Mutations in a nanobody against a ribosome-associated heat shock protein

The target is a Sphingomonadales ribosome-associated heat shock protein implicated in the recycling of the 50S subunit.

Target sequence: MRLDRLLVYLRLARTRSRACAFIEEGHIRLNGRHVRRAKEEIGIGDILVLPWGDGVRIIEILSLPDRRGPPGMARSHYRELDRSAQSAIAPNQTDD

Starting nanobody, numbered sequentially along the chain: QVQLQESGGGLVQAGGSLRLSCATSTHSSGIAVMAWFRQAPGKEREFVAVLNLRSGSTDYANSVKNRFTISRDNAKNTVYLQMNSLKPEDTAVYYCAASDFDLLLTVAKLYVNWGQGTQVTVSS

Predicted structure:
Amino acid sequence: MRLDRLLVYLRLARTRSRACAFIEEGHIRLNGRHVRRAKEEIGIGDILVLPWGDGVRIIEILSLPDRRGPPGMARSHYRELDRSAQSAIAPNQTDD
Amino acid sequence: QVQLQESGGGLVQAGGSLRLSCATSTHSSGIAVMAWFRQAPGKEREFVAVLNLRSGSTDYANSVKNRFTISRDNAKNTVYLQMNSLKPEDTAVYYCAASDFDLLLTVAKLYVNWGQGTQVTVSS
């Protein structure tokens, strides 16, 4: 499934245009790799790292949505990784 | 491409110690974290320890906490895993992994750079 459509269907981006802009910034990671292409192929079991607020969200794809459904349905397609969420307390730019 | 080479595995009696080493290639300027994972036969690869090379922060799997220590040698671009009080349950292939993502990553799928593994066997 295309990453730009996935983000819209999961309610992680409001529109396809915003999803494309978000992806093209190059801060999203797929299975540890940076991605920039809106048409990037996403499957079940893939892990996304998304910039979110002051930190990141780490989500595992459990199933692929067929439409932009209600918020509860959208959340049923992925789970948050809580150990990585603890590690995702905003990367500290004072490390240098 | 970052290349990782583990060494120091072997056979040891329960209660013994080993130190694993993970050397990085000279082309590895972008690494932010290094980790150890292990895989026993018929099991999933599981997290052992992780070190943030920038902050010095560490995290450990509960099963190895207070027995294993991850550390580094800045001069040699080498990361170590000191394994003390070894148990038969620690028997596995141990893998070194690296990421340019500046977080303590405990999920194997988030690592793109892996070594070939070194066997650790702990006899009872």

All structures and outcomes here are computed predictions, untested by experiment.

1. What does Leu105Ser in the nanobody's CDR3 do to the interaction with the target? Result: It loosens the predicted interaction. Leu105 has no consistent partner, whereas serine hydrogen-bonds to target Asp82, and the binder shifts so that its Leu103 rests against target Ile58. These added contacts do not explain the decline. The starting design remains the reference, meaning the best design so far, on which each mutant is built.

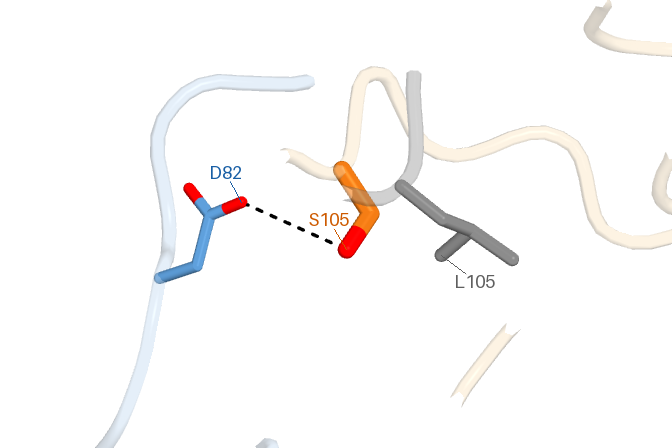
Leu105Ser, with the old side chain in gray, the new one in orange and target Asp82 in blue. The close-ups each come from a single predicted structure, whose polar contacts are dashed; a bond that most other predictions lack is treated as absent in the text.

2. In which direction does Ser99Asp push binding? Result: Sharply downward, by prediction. Ser99 in CDR3 only grazes target Arg29, and the mutant cannot be placed reliably on the target. Binder Asp100 already pairs with that arginine, so a second negative charge next door may disturb the loop. The reference is unchanged.

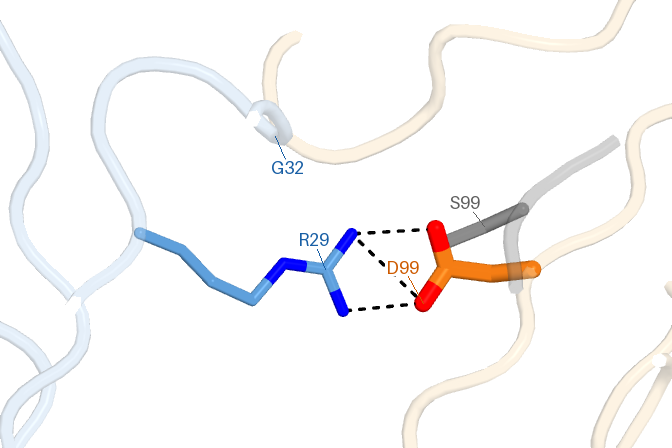
Ser99Asp, with target Arg29 and Gly32.

3. Does the Leu103Val + Val112Ser mutant show enhanced affinity over the reference? Result: No, predicted affinity is diminished. In the reference CDR3, Leu103 brushes target Val56, and Val112 lies against target Gly32 and Arg33. The mutant has no dependable bound structure and is set aside. Both mutations remove nonpolar surface, but their effects cannot be separated here.

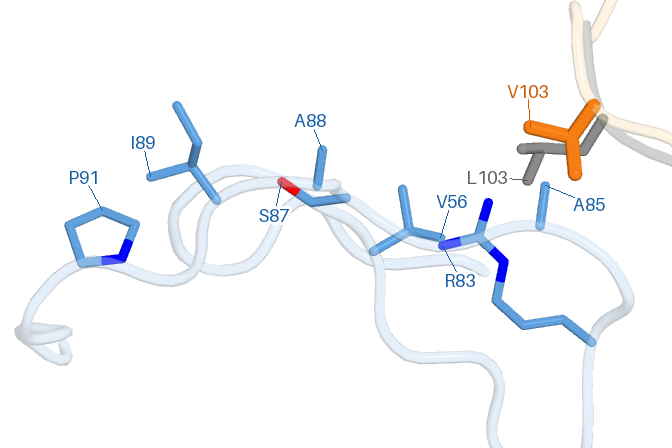
Leu103Val, with target residues including Val56, Arg83 and Ala85.

4. Which direction does binding move with Asp100Ser + Leu110Ile? Result: Far downward in the prediction. In CDR3, Asp100 forms a salt bridge with target Arg29, while Leu110 meets Ile47 on a target strand. Serine removes the charge and isoleucine moves a side-chain branch closer to the backbone. Either could account for the mutant's uncertain placement, and neither is kept.

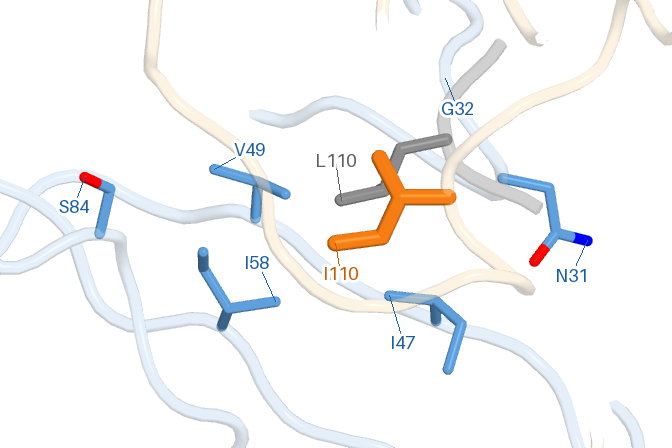
Leu110Ile, with target Asn31, Gly32, Ile47, Val49, Ile58 and Ser84.

5. Does Arg54Thr + Thr106Ser sacrifice binding strength? Result: No, predicted strength is roughly preserved. Position 54 in CDR2 makes no lasting contact as either residue. In CDR3, Thr106 skims target Arg83 and Ser84, and serine skims only Ser84 as the binder shifts. These contacts seem to leave little to lose, and with no clear gain the reference stays.

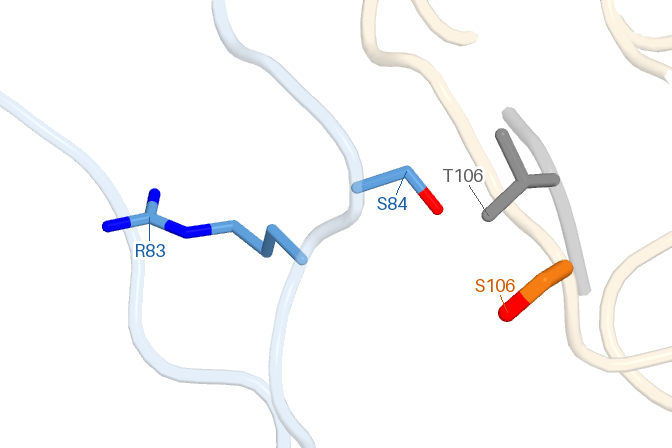
Thr106Ser, with target Arg83 and Ser84.

6. What does Leu103Phe + Leu105Ser do to the interaction? Result: It tightens the predicted interaction, and this mutant becomes the reference. Where Leu103 hardly reaches target Val56, phenylalanine covers Val49, Val56 and Ile58, a hydrophobic patch on the target's strands. Ser105 adds a hydrogen bond to target Asp82.

The binder also repositions: its Thr106 makes backbone and side-chain hydrogen bonds with target Asp82, its Val107 meets target Leu81, and its Phe101 leaves target Val49 and Val56. Since Leu105Ser alone is unfavorable, Phe103 makes the difference in this background, probably because its larger ring spans the patch better.

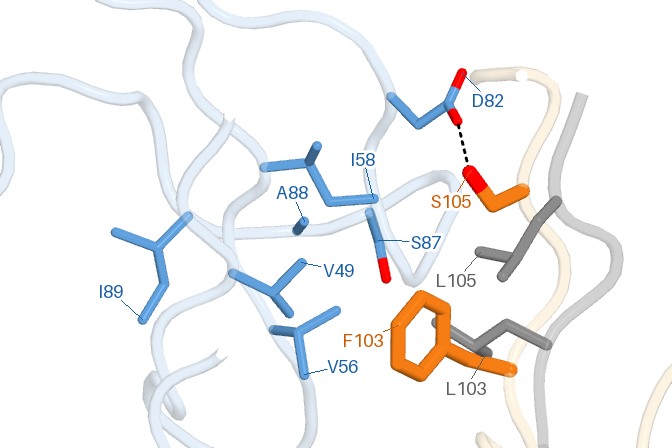
Leu103Phe + Leu105Ser, with target residues including Val49, Val56, Ile58 and Asp82.

7. In which direction does Phe101Leu + Phe103Leu push binding? Result: Steeply downward, as modelled. Position 101 still lies against target Arg29, but Leu103 keeps only target Ile58, giving up Val49 and Val56. The binder shifts, and its Ser105 loses the bond to target Asp82. This fits a need for the ring at 103, although Phe101Leu may contribute. Both phenylalanines stay.

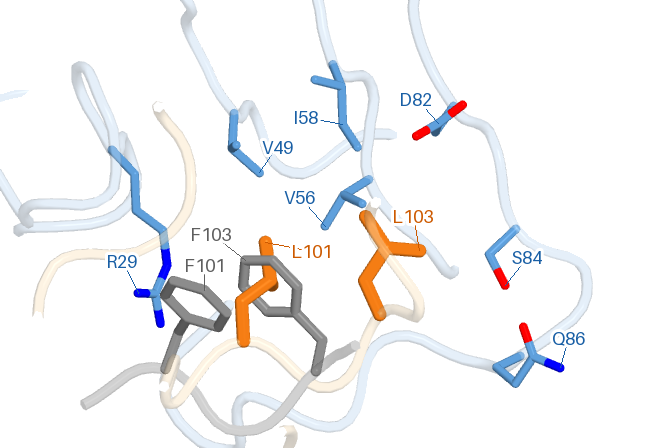
Phe101Leu + Phe103Leu, with target residues including Arg29, Val49, Val56, Ile58 and Asp82.

8. Does the Asp59Leu mutant show enhanced affinity over the reference? Result: Yes, computed affinity is enhanced. Asp59 in CDR2 has no regular target contact, while leucine lightly touches Ala85 in a target helix. Binder Leu104 also gains a backbone hydrogen bond to target Gln86. Replacing a charge with a nonpolar group may help this helix settle against the binder. Leu59 joins the reference.

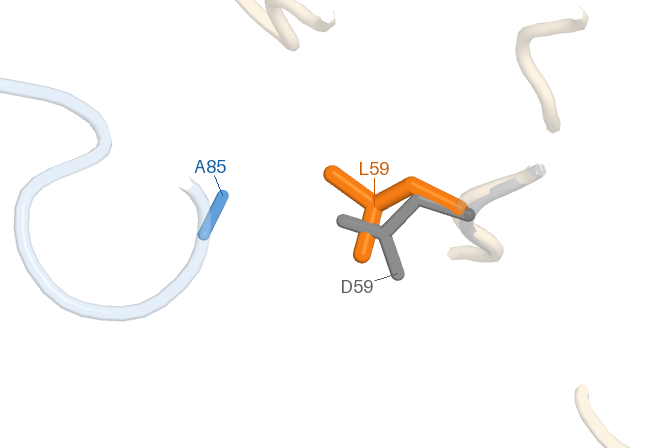
Asp59Leu near target Ala85, with the old binder laid onto the new pose.

9. Which direction does binding move with Asp100Met + Lys109Gly? Result: Predicted binding falls a long way, and no reliable complex emerges. Methionine cannot reproduce the salt bridge from Asp100 to target Arg29. Glycine removes the CDR3 lysine side chain that lies along target Ile47 and hydrogen-bonds to the backbone of target Gly45. Either loss could matter, and the pair is dropped.

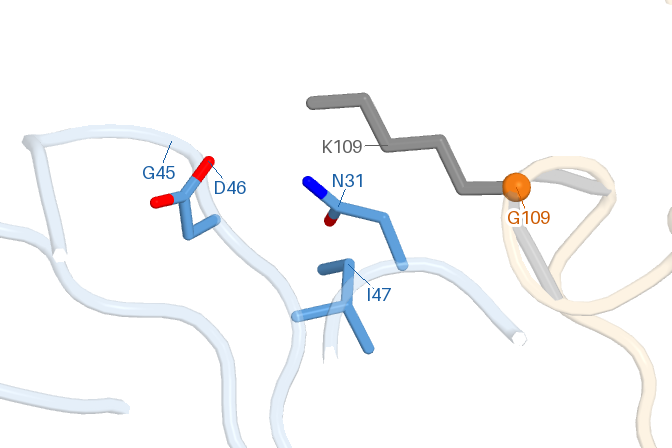
Lys109Gly laid onto the earlier design's pose, with target Asn31, Gly45, Asp46 and Ile47.

10. Does Asp100Ala sacrifice binding strength? Result: Yes, a great deal of predicted strength is sacrificed. Alanine lacks the carboxylate that pairs with target Arg29, and the binder's position becomes uncertain. This mutant isolates position 100 and agrees with the serine and methionine mutants, suggesting that the salt bridge anchors the interface. Asp100 is retained.

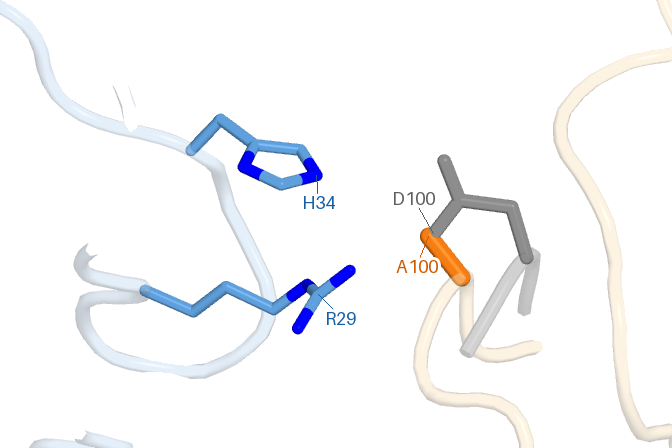
Asp100Ala, with target Arg29 and His34.

11. What does Ser105Leu do to the interaction? Result: It greatly loosens the modelled interaction, so Ser105 stays. Restoring leucine removes the hydrogen bond to target Asp82 and supplies no stable contact in return. As the binder moves, its Phe103 loses target Val49 and Ile58, and its Leu104 loses the bond to target Gln86. New contacts from binder Phe101 to target Val49 and binder Lys109 to target Asn31 do not compensate. Serine is thus unfavorable in the starting design but valuable here, perhaps because it and Phe103 support the same loop arrangement.

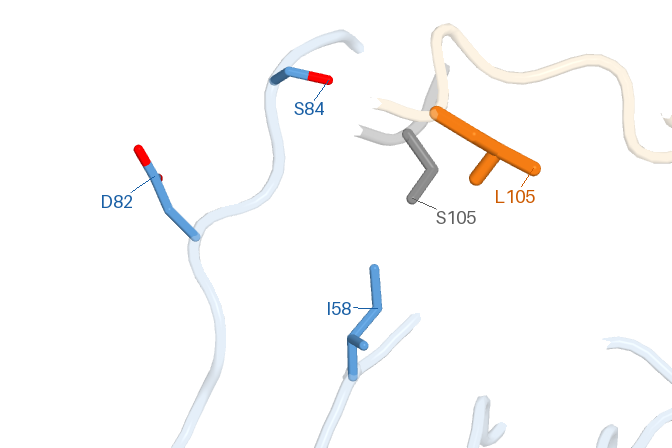
Ser105Leu, with target Ile58, Asp82 and Ser84.

12. In which direction does Asn52Leu + Val112Ser push binding? Result: Upward in the prediction, and both mutations enter the reference. Position 52 in CDR2 has no persistent target contact before or after. Ser112 gives up valine's contact with target Gly32, while binder Leu110 gains one with target Asn31. The contacts do not clearly explain the improvement, and neither mutation can be credited alone.

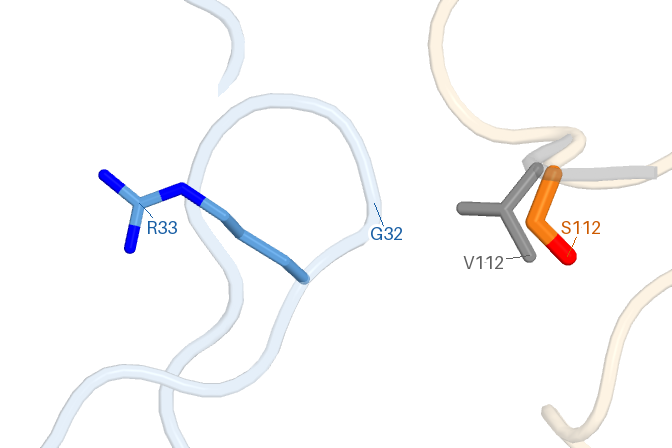
Val112Ser, with target Gly32 and Arg33.

13. Does the Leu110Gln mutant show enhanced affinity over the reference? Result: No, expected affinity is greatly diminished. Leu110 nestles among target Asn31, Ile47, Val49 and Ile58, whereas the mutant finds no convincing placement. A polar amide is probably costly to bury against this largely hydrophobic surface. The reference keeps leucine.

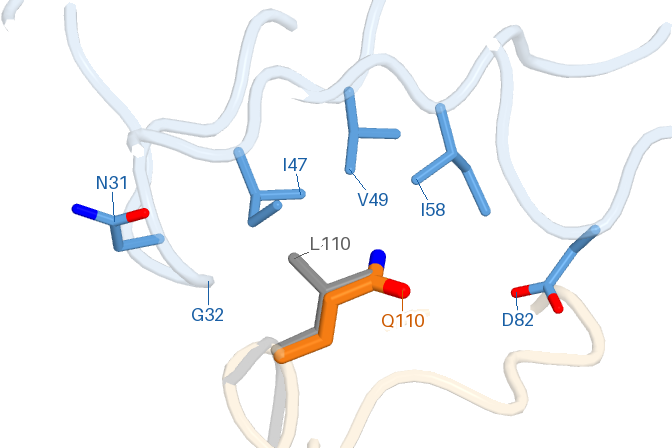
Leu110Gln laid onto the earlier design's pose, with target residues including Asn31, Ile47, Val49 and Ile58.

14. Which direction does binding move with Val107Tyr + Leu110Phe? Result: Strongly downward, as computed. Val107 fits against target Ile47 and Leu81, and Leu110 shares Ile47 while also reaching target Asn31, Val49 and Ile58. The mutant's bound arrangement is unresolved. Aromatic rings may overcrowd this area, though either mutation could be responsible. Neither is carried forward.

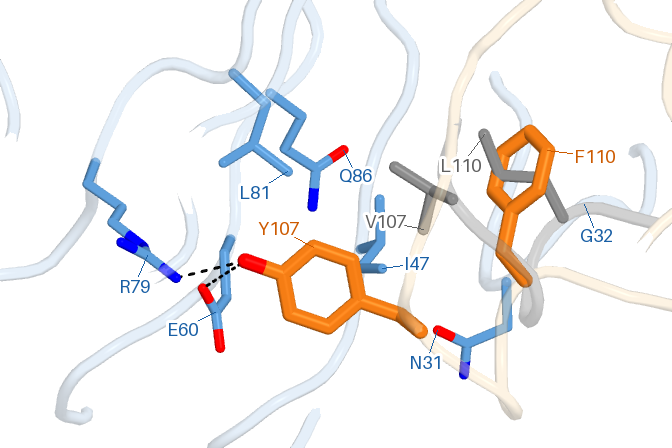
Val107Tyr + Leu110Phe, with target residues including Asn31, Ile47 and Leu81.

15. Does Leu59Glu + Ser105Asp sacrifice binding strength? Result: Yes, predicted strength drops heavily, leaving no trustworthy pose. Glutamate returns a negative charge to the spot where Leu59 grazes target Ala85. Aspartate replaces the serine that hydrogen-bonds to target Asp82 and may repel that residue. The two effects are not separated, and the reference stands.

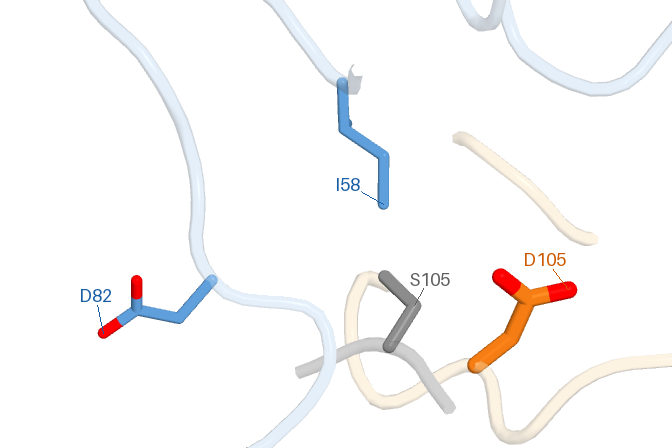
Ser105Asp, with target Ile58 and Asp82.

16. What does Ser105Trp do to the interaction? Result: It loosens the predicted interaction severely. A bulky indole replaces the small hydroxyl group bonded to target Asp82, and the binder can no longer be positioned with confidence. Together with the leucine and aspartate mutants, this suggests that the Phe103-containing loop needs a small, neutral hydrogen-bond donor here. Serine is kept.

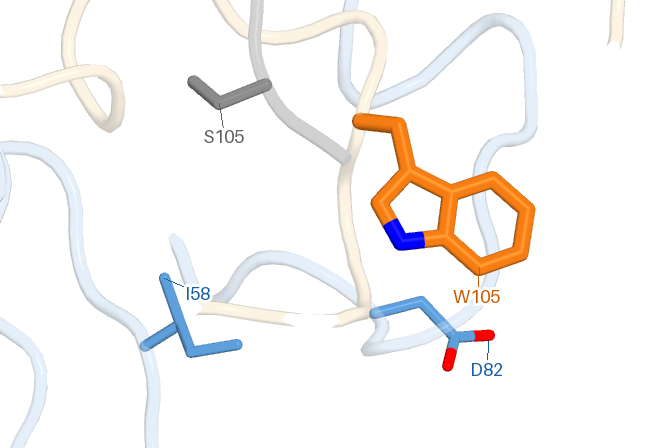
Ser105Trp, with target Ile58 and Asp82.

The best design overall is mutant 12, which carries Asn52Leu + Asp59Leu + Leu103Phe + Leu105Ser + Val112Ser and is predicted to bind far better than the starting nanobody.

Final sequence: QVQLQESGGGLVQAGGSLRLSCATSTHSSGIAVMAWFRQAPGKEREFVAVLLLRSGSTLYANSVKNRFTISRDNAKNTVYLQMNSLKPEDTAVYYCAASDFDFLSTVAKLYSNWGQGTQVTVSS

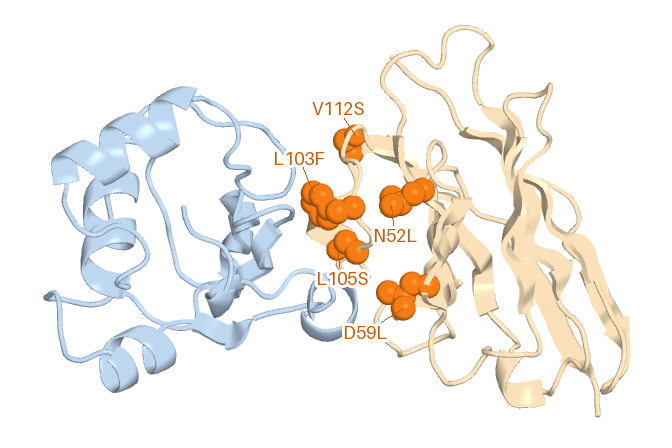
The whole final complex, with the target in pale blue, the binder in pale orange and the side chains that differ from the start as orange spheres.

Against this target, the predictions favor a CDR3 that covers the hydrophobic strands and makes polar bonds around them. The nonpolar core calls for an aromatic Phe103 on target Val49, Val56 and Ile58, a compact Val107 on target Ile47 and Leu81, and an aliphatic Leu110 among target Asn31, Ile47, Val49 and Ile58.

The best-supported polar choices are a negatively charged Asp100 for target Arg29 and, in company with Phe103, a small Ser105 for target Asp82. Further hydrogen bonds join binder Thr106 to target Asp82, binder Lys109 to target Gly45, and the backbone of binder Leu104 to target Gln86, though no mutant isolates their worth. Outside the core, the predictions prefer leucine to an acidic residue at binder position 59, and favor Leu52 and Ser112 as a pair.

In the binder, they argue against removing the charge at 100, adding an acid at 99, putting a polar residue at 110, or placing a bulky one at 105 once Phe103 is present. On the less direct evidence of paired mutations, they also discourage a smaller side chain at 103, an acid at 105, glycine at 109, and aromatic rings at 107 and 110.